Student: The target is a LysR family transcriptional regulator from Gammaproteobacteria, possibly just one domain of it: MRDDLNAIPVFVTVVESGNFASAAAILHVTRSAVGKTIARLEARLGVALFQRTTRRQLLTEEGEQFYLQCREALERIREAEETLPARQR

The starting binder is a nanobody, numbered sequentially along its chain: QVQLVESGGGLVQAGGSLRLSCAASGRTDSIIMVGWFRQAPGKERDIVAAIFSYADRTYYADSVKGRFTISRDNAKNTVYLQMNSLKPEDTAVYYCNANTLDRGSGSLSDSWGQGTQVTVSS

Here is the predicted structure of the unmutated complex.
Amino acid sequence: MRDDLNAIPVFVTVVESGNFASAAAILHVTRSAVGKTIARLEARLGVALFQRTTRRQLLTEEGEQFYLQCREALERIREAEETLPARQR
Amino acid sequence: QVQLVESGGGLVQAGGSLRLSCAASGRTDSIIMVGWFRQAPGKERDIVAAIFSYADRTYYADSVKGRFTISRDNAKNTVYLQMNSLKPEDTAVYYCNANTLDRGSGSLSDSWGQGTQVTVSS
């Protein structure tokens, strides 16, 4: 069975909502699940995306670069979906 | 820095409508999310709706879904919350919140407006 939390949308949501709790609410999952997903992403990439400071979220240099690239990639995917034939309203 | 000014609150009868506005100024190009939160007396400040920087992605709390609509006018740097079919339970101070990314430093921060009172009478 594949774990179904896609790490990229989770990461982008954490950055944009400003904290793990808001991201969990938006994603309809637990704060713990968000945290585990981010930890697995950082392990897979071999870099930290957030600095390990207090409860305030501060991106590393790698985290900022990755966020900007991920946001661009998600927008390109969204644009591709919009070009597909779809039922008109 | 980003400054937020809310407007549009007031007193309205149950079943009525209001439109809240959140005008942003300053470094608006650093904004990555704008959200509406509300705080009723004795309660925590809860997210109501949000609009994100990529695509047309939005979020609504279950309690307002189908009744409230968040939208953005980029030319005016203004985010709106259209509130329809208002209930006494919607009575609260509504706050606009903008989350920003300070590029280069990686700092994530937020800005809050002063709040606007919405009162729904039965």

How does it sit?

Tutor: Every structure and binding effect here is computed, not measured. CDR1 residues I32 and M33 rest on the target's V15–S17 stretch. In CDR2, F52 and Y59 cover target I26, while Y54 reaches target R71. From CDR3, N99 hydrogen-bonds to the target backbone at E16 and S17, L101 meets target Y67, and G104 through L108 lie along target Q57–L59 and E64.

Student: If I32F, Y54H and G104I were the only differences from this parent sequence, would predicted binding remain the same?

Tutor: No, it is predicted to fall sharply. The parent's I32 touches target V15 and E16, its Y54 lies against V12, E16, R71 and L74, and its G104 backbone bonds to E64. The variant has no reliable pose, so I can't single out a mutation.

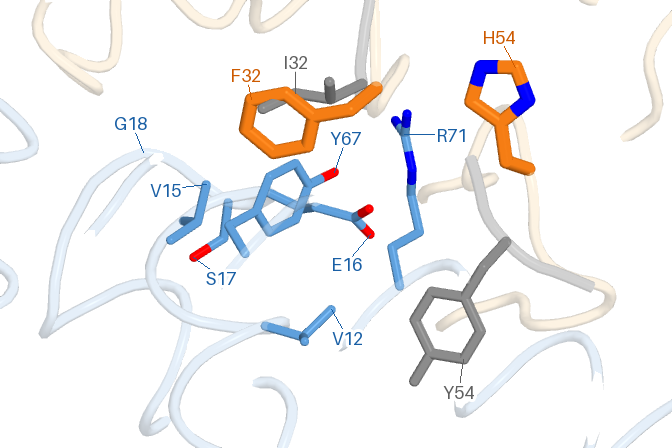
Y54H and I32F overlaid on the parent's pose near target V15, E16 and R71, with old side chains gray, new ones orange and target residues blue. Throughout, dashed lines are the polar contacts of just the one model drawn; only those that persist from model to model count as bonds in the text.

Student: What is your verdict on I32L: a help, a hindrance or neither?

Tutor: A large predicted help, and this becomes the parent sequence. Leucine keeps target V15 and E16 and adds Y67. Branching farther from the backbone probably lets it reach that ring, apparently outweighing losses such as binder S53's hydrogen bond to target E16.

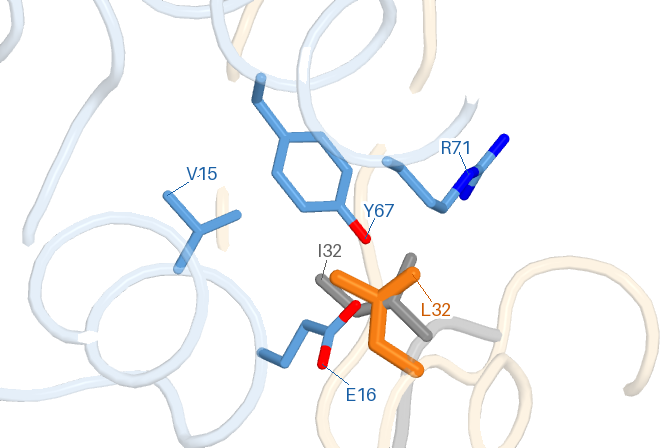
I32L beside target V15, E16 and Y67.

Student: What happens to predicted binding with G104K, G106W and S107F?

Tutor: It likely drops a long way. The tryptophan and phenylalanine add packing on target E61, E64 and L58, but the lysine finds no stable partner, and position 104 loses its backbone bond to target E64. Binder R103 also leaves target L68. Together, the bulky residues may distort CDR3.

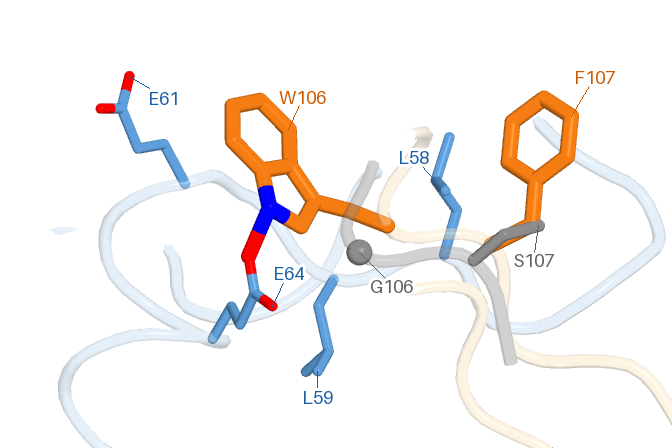
G106W and S107F near target L58, L59, E61 and E64.

Student: Would L32V, Y59P and G104N be expected to raise or lower binding?

Tutor: They are predicted to lower it greatly, with no dependable pose. Valine shortens binder position 32, proline removes the ring lying on target A25 and I26, and asparagine replaces the flexible glycine bonded to target E64. Any of these could matter.

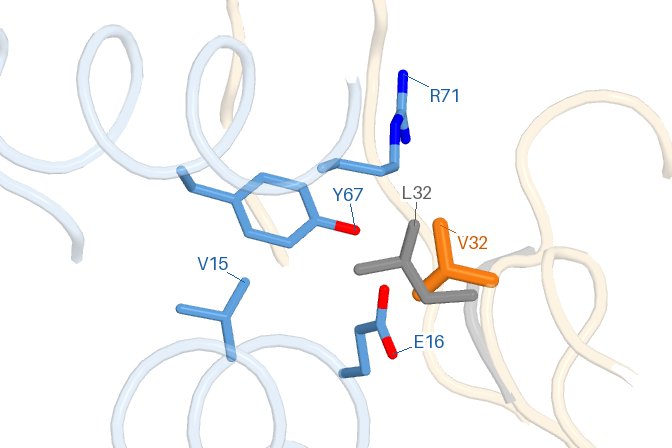
L32V overlaid on the parent's pose near target V15, E16 and Y67.

Student: With D56E alone, would modelled binding stay the same?

Tutor: Yes, about the same in the prediction. Binder D56 only grazes target R78, and the longer glutamate makes no lasting contact, so little is at stake.

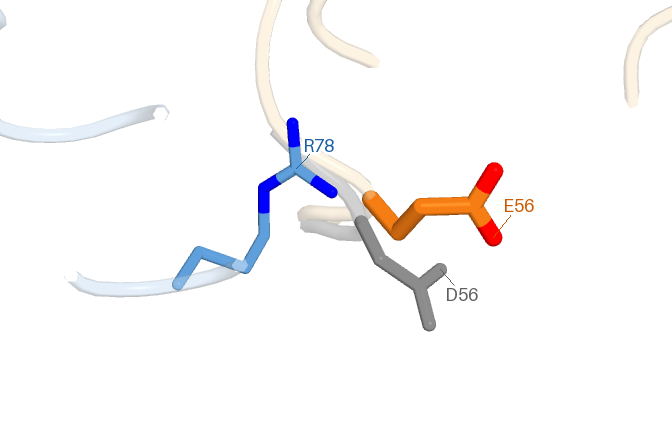
D56E near target R78.

Student: Is S107Q a help or a hindrance?

Tutor: Neither, by the prediction. Serine brushes target L58, and glutamine brushes Q57 and L58 without settling on either. We keep the parent.

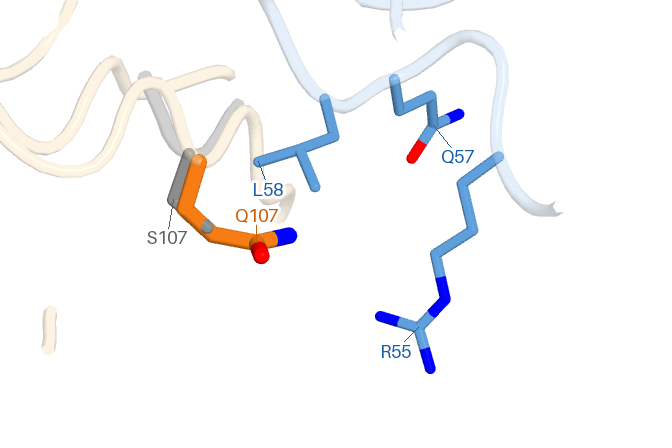
S107Q beside target Q57 and L58.

Student: What happens in the G106L variant?

Tutor: Predicted binding stays about level. Leucine keeps the backbone bond to target L59 and packs along L59 through E61 and on E64. However, binder positions 104 and 106 lose their backbone bonds to target E64, which may cancel the gain.

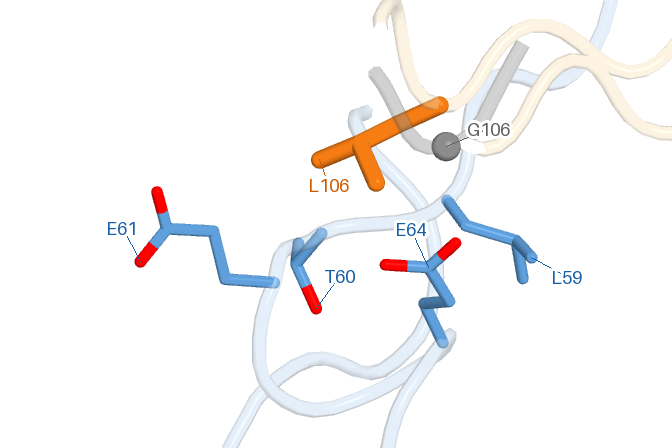
G106L against target L59, T60, E61 and E64.

Student: Would L32F be expected to raise or lower binding?

Tutor: It is predicted to lower it severely. Leucine fits among target V15, E16 and Y67, whereas phenylalanine yields no credible pose. I infer that the rigid ring is too large for that space.

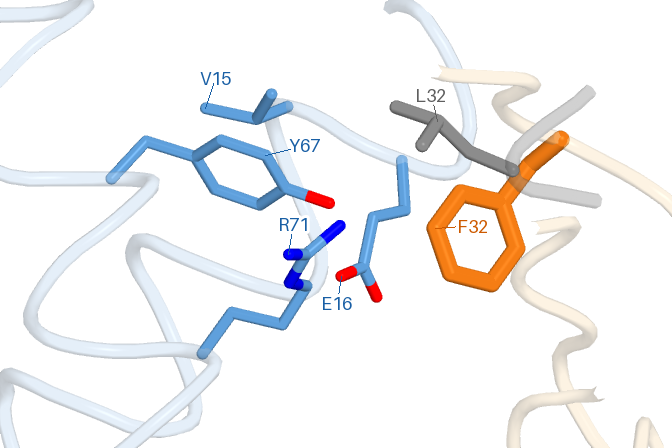
L32F with target V15, E16 and Y67.

Student: Would computed binding hold steady with L101D, G106P and S107L?

Tutor: No, a large decrease is predicted. Aspartate gives up packing on target Y67 and puts negative charge near target E64. Proline has no backbone NH, and the bonds from position 106 to target L59 and E64 disappear. The new leucine only skims target L58. Repulsion and lost backbone pairing are both plausible causes.

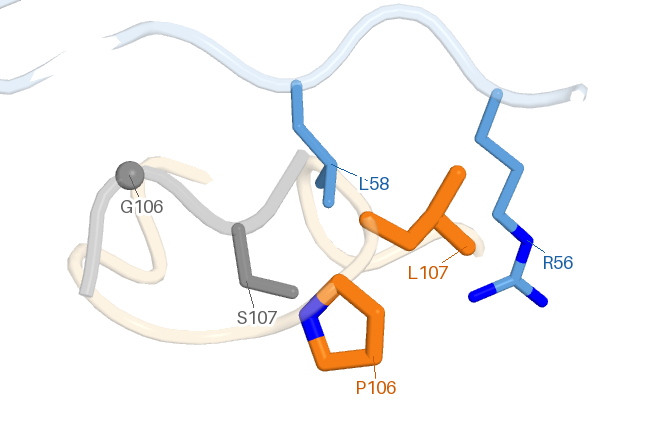
S107L and G106P near target R56 and L58, with the parent overlaid on the new pose.

Student: How do you judge Y54F, D56I and Y59L?

Tutor: A major predicted hindrance, leaving no trustworthy pose. In the parent, Y54 rests on target R71, D56 grazes target R78, and Y59 packs on target A25 and I26 while bonding to A25's backbone. All change at once, so the cause is unresolved.

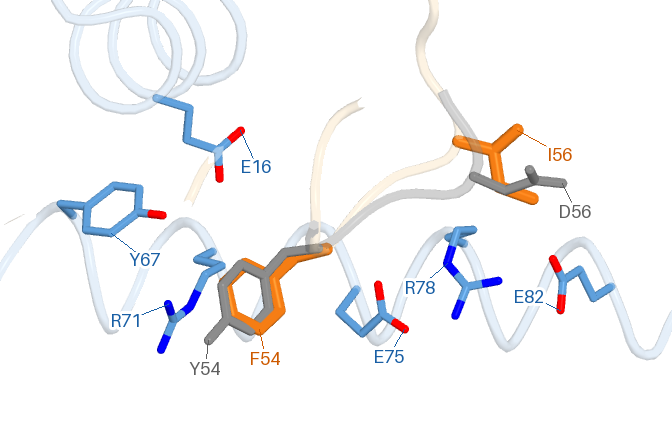
Y54F and D56I near target R71, E75 and R78.

Student: What does L32N do to predicted binding?

Tutor: It likely falls steeply, and the pose becomes uncertain. Asparagine is near leucine in size but polar, so it probably suits the greasy surfaces of target V15 and Y67 poorly.

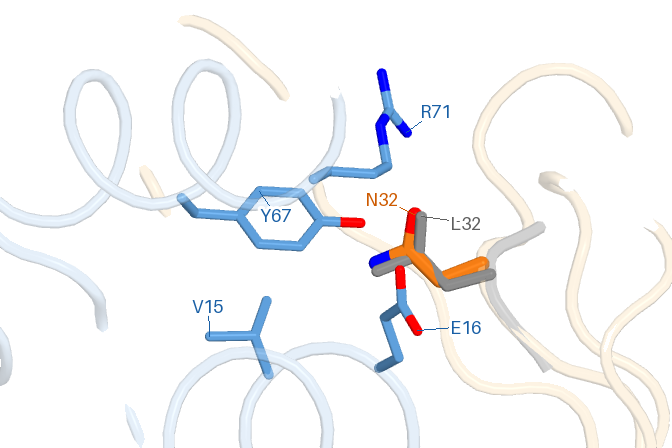
L32N with target V15, E16 and Y67.

Student: Would D102E, S107E and D110S be expected to raise or lower it?

Tutor: Raise it, by the prediction, and all three enter the parent sequence. E107 now packs on target L58, presumably through its carbon stem. Position 102 still only brushes target E64, and S110 gives up a salt bridge to target R56. The new packing may help, but no variant isolates it.

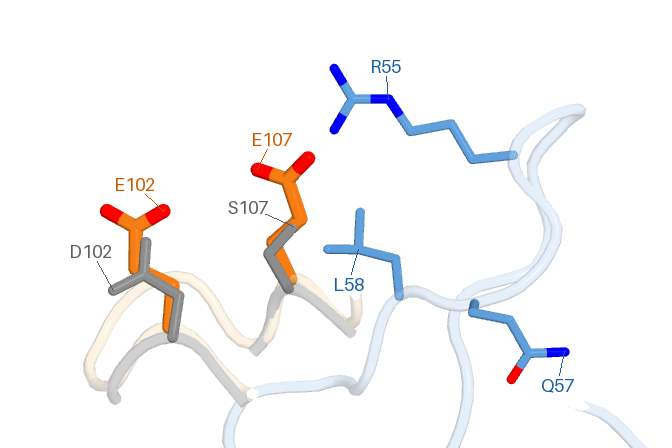
S107E and D102E, with target R55, Q57 and L58.

Student: If D56G were the only difference, would modelled binding be unchanged?

Tutor: No, it is predicted to decrease. Neither residue holds a steady target contact, and binder L101 even gains one with target L59, so the contacts don't explain this.

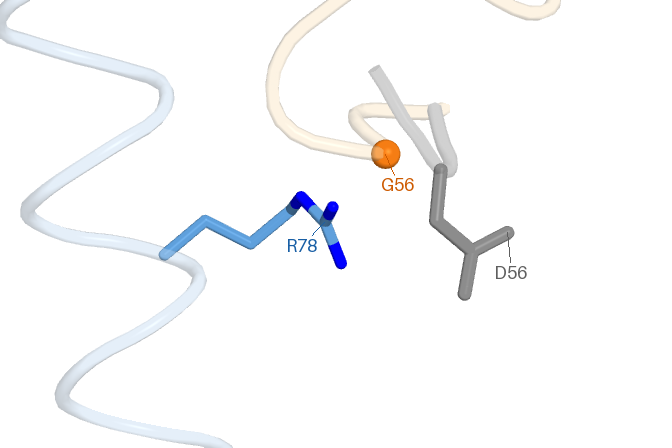
D56G near target R78.

Student: What is your verdict on A55V, D56E and L101E?

Tutor: A large predicted hindrance. V55 loses a faint touch on target R78, E56 sits near target E82, and E101 trades target Y67 for the like-charged E64. D56E was neutral in an earlier parent, and both acids tried at 101 accompany big losses, so I suspect L101E, without proof.

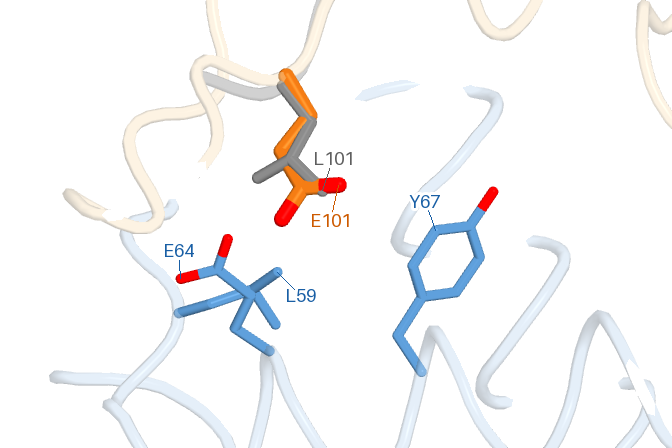
L101E near target L59, E64 and Y67.

Student: What happens with L32V, Y54E and G106T?

Tutor: Predicted binding goes far down. Valine retains only target E16, losing V15 and Y67. Glutamate leaves target R71 and faces the negative E75. Threonine keeps the backbone bond to target L59 but not to E64, and binder L108 comes away from target V15 and Q57. Several anchors weaken together.

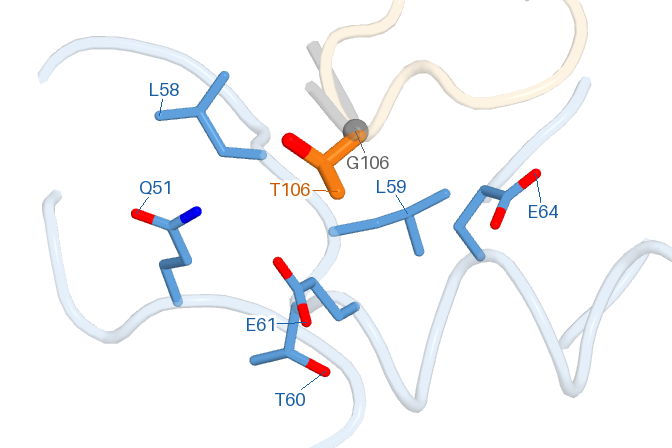
G106T beside target L58, L59 and E64.

Student: Would L32I be expected to raise or lower binding?

Tutor: Lower it, according to the prediction. Isoleucine keeps target V15 and E16 but loses Y67. Binder S53 gains hydrogen bonds to target E16 and R71, evidently too little compensation. This supports the idea that reaching Y67 matters.

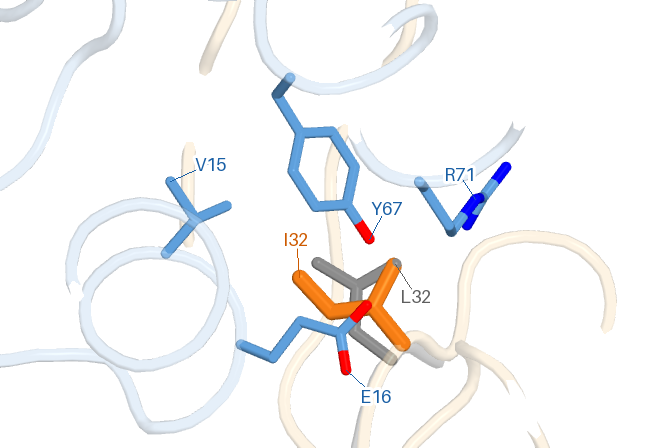
L32I beside target V15, E16 and Y67.

Student: With A55S, D56G and E107V, would computed binding remain the same?

Tutor: No, it is predicted to increase, and this becomes the parent sequence. Valine keeps the packing on target L58 with a fully nonpolar side chain. S55 grazes target E75, and G56 has no stable contact. Binder Y54 gains target E72, while binder R57 loses its bond to target T13. Since D56G alone was unfavorable, the gain presumably comes from the other mutations or the combination.

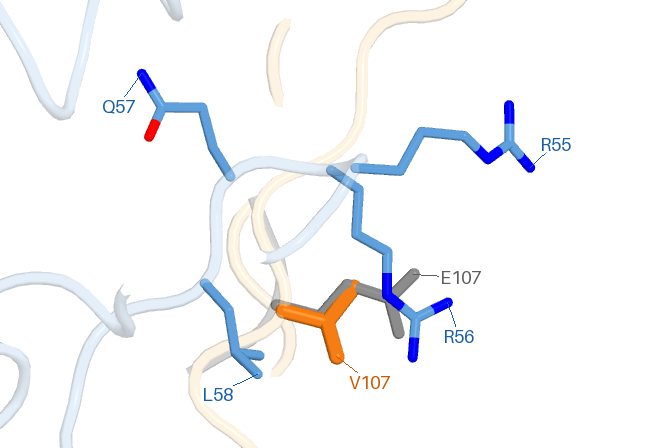
E107V beside target Q57 and L58.

Student: Is L108F a help, a hindrance or neither?

Tutor: A predicted hindrance. Phenylalanine keeps packing on target Q57 and L59 and adds V15, but loses the backbone bond to Q57. Binder L32 also leaves target Y67, and binder M33 leaves target E16. The larger ring may nudge its neighbors out of place.

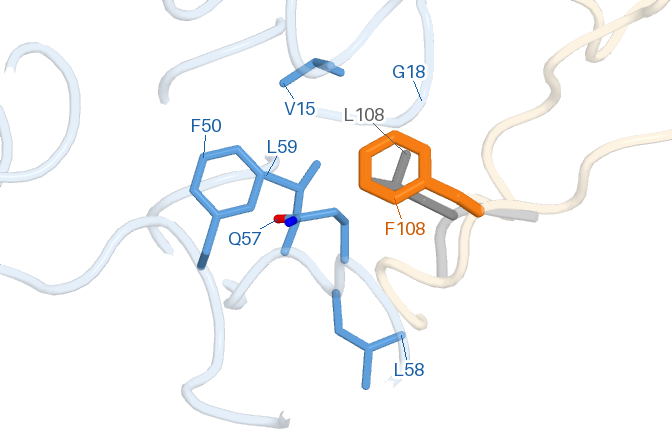
L108F among target V15, Q57 and L59.

Student: What happens in the Y59F variant?

Tutor: Binding is expected to stay put. Both rings lie on target A25 and I26, so the hydroxyl seems dispensable in this parent. Tyrosine stays.

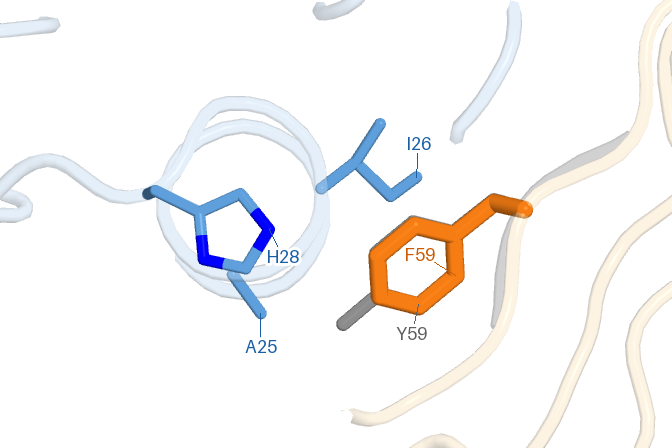
Y59F beside target A25 and I26.

Student: Which design is best overall?

Tutor: The one carrying I32L, A55S, D56G, D102E, S107V and D110S. It has a confident modelled interface and is predicted to bind far better than the start: QVQLVESGGGLVQAGGSLRLSCAASGRTDSILMVGWFRQAPGKERDIVAAIFSYSGRTYYADSVKGRFTISRDNAKNTVYLQMNSLKPEDTAVYYCNANTLERGSGVLSSSWGQGTQVTVSS

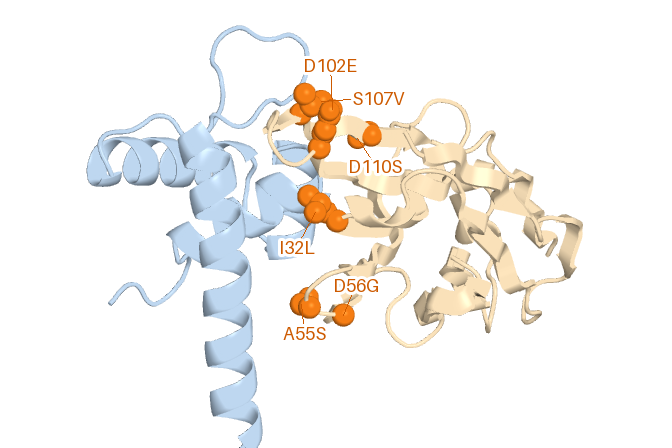
The final complex, with the target pale blue, the binder pale orange and side chains that differ from the start as orange spheres.

Student: So what does this target want from a binder?

Tutor: The clearest predicted preference is leucine at binder position 32, spanning target V15, E16 and Y67. Isoleucine does less well, and an aromatic or polar replacement does far worse. Nearby, the best design keeps binder M33 and N99 on target E16 and S17, with L101 against target Y67.

In CDR3, the predictions favor preserving backbone bonds from binder 104 and 106 to target E64, from 106 to target L59, and from 108 to target Q57. Glycine serves at 104 and 106, though 106 tolerates leucine. Position 108 prefers leucine to phenylalanine, and both improved variants that changed 107 pack it on target L58. In CDR2, the favored design has aromatic rings at 52 and 59 over target I26, and Y54 along target R71, E72 and E75.

The predictions argue against oversized rings at 32 and 108. Less certainly, since these came in combinations, they discourage proline at 106, replacing G104, and acids at 101 or 54 facing target E64 or E75. Added contacts bring little predicted benefit when they displace the existing anchors.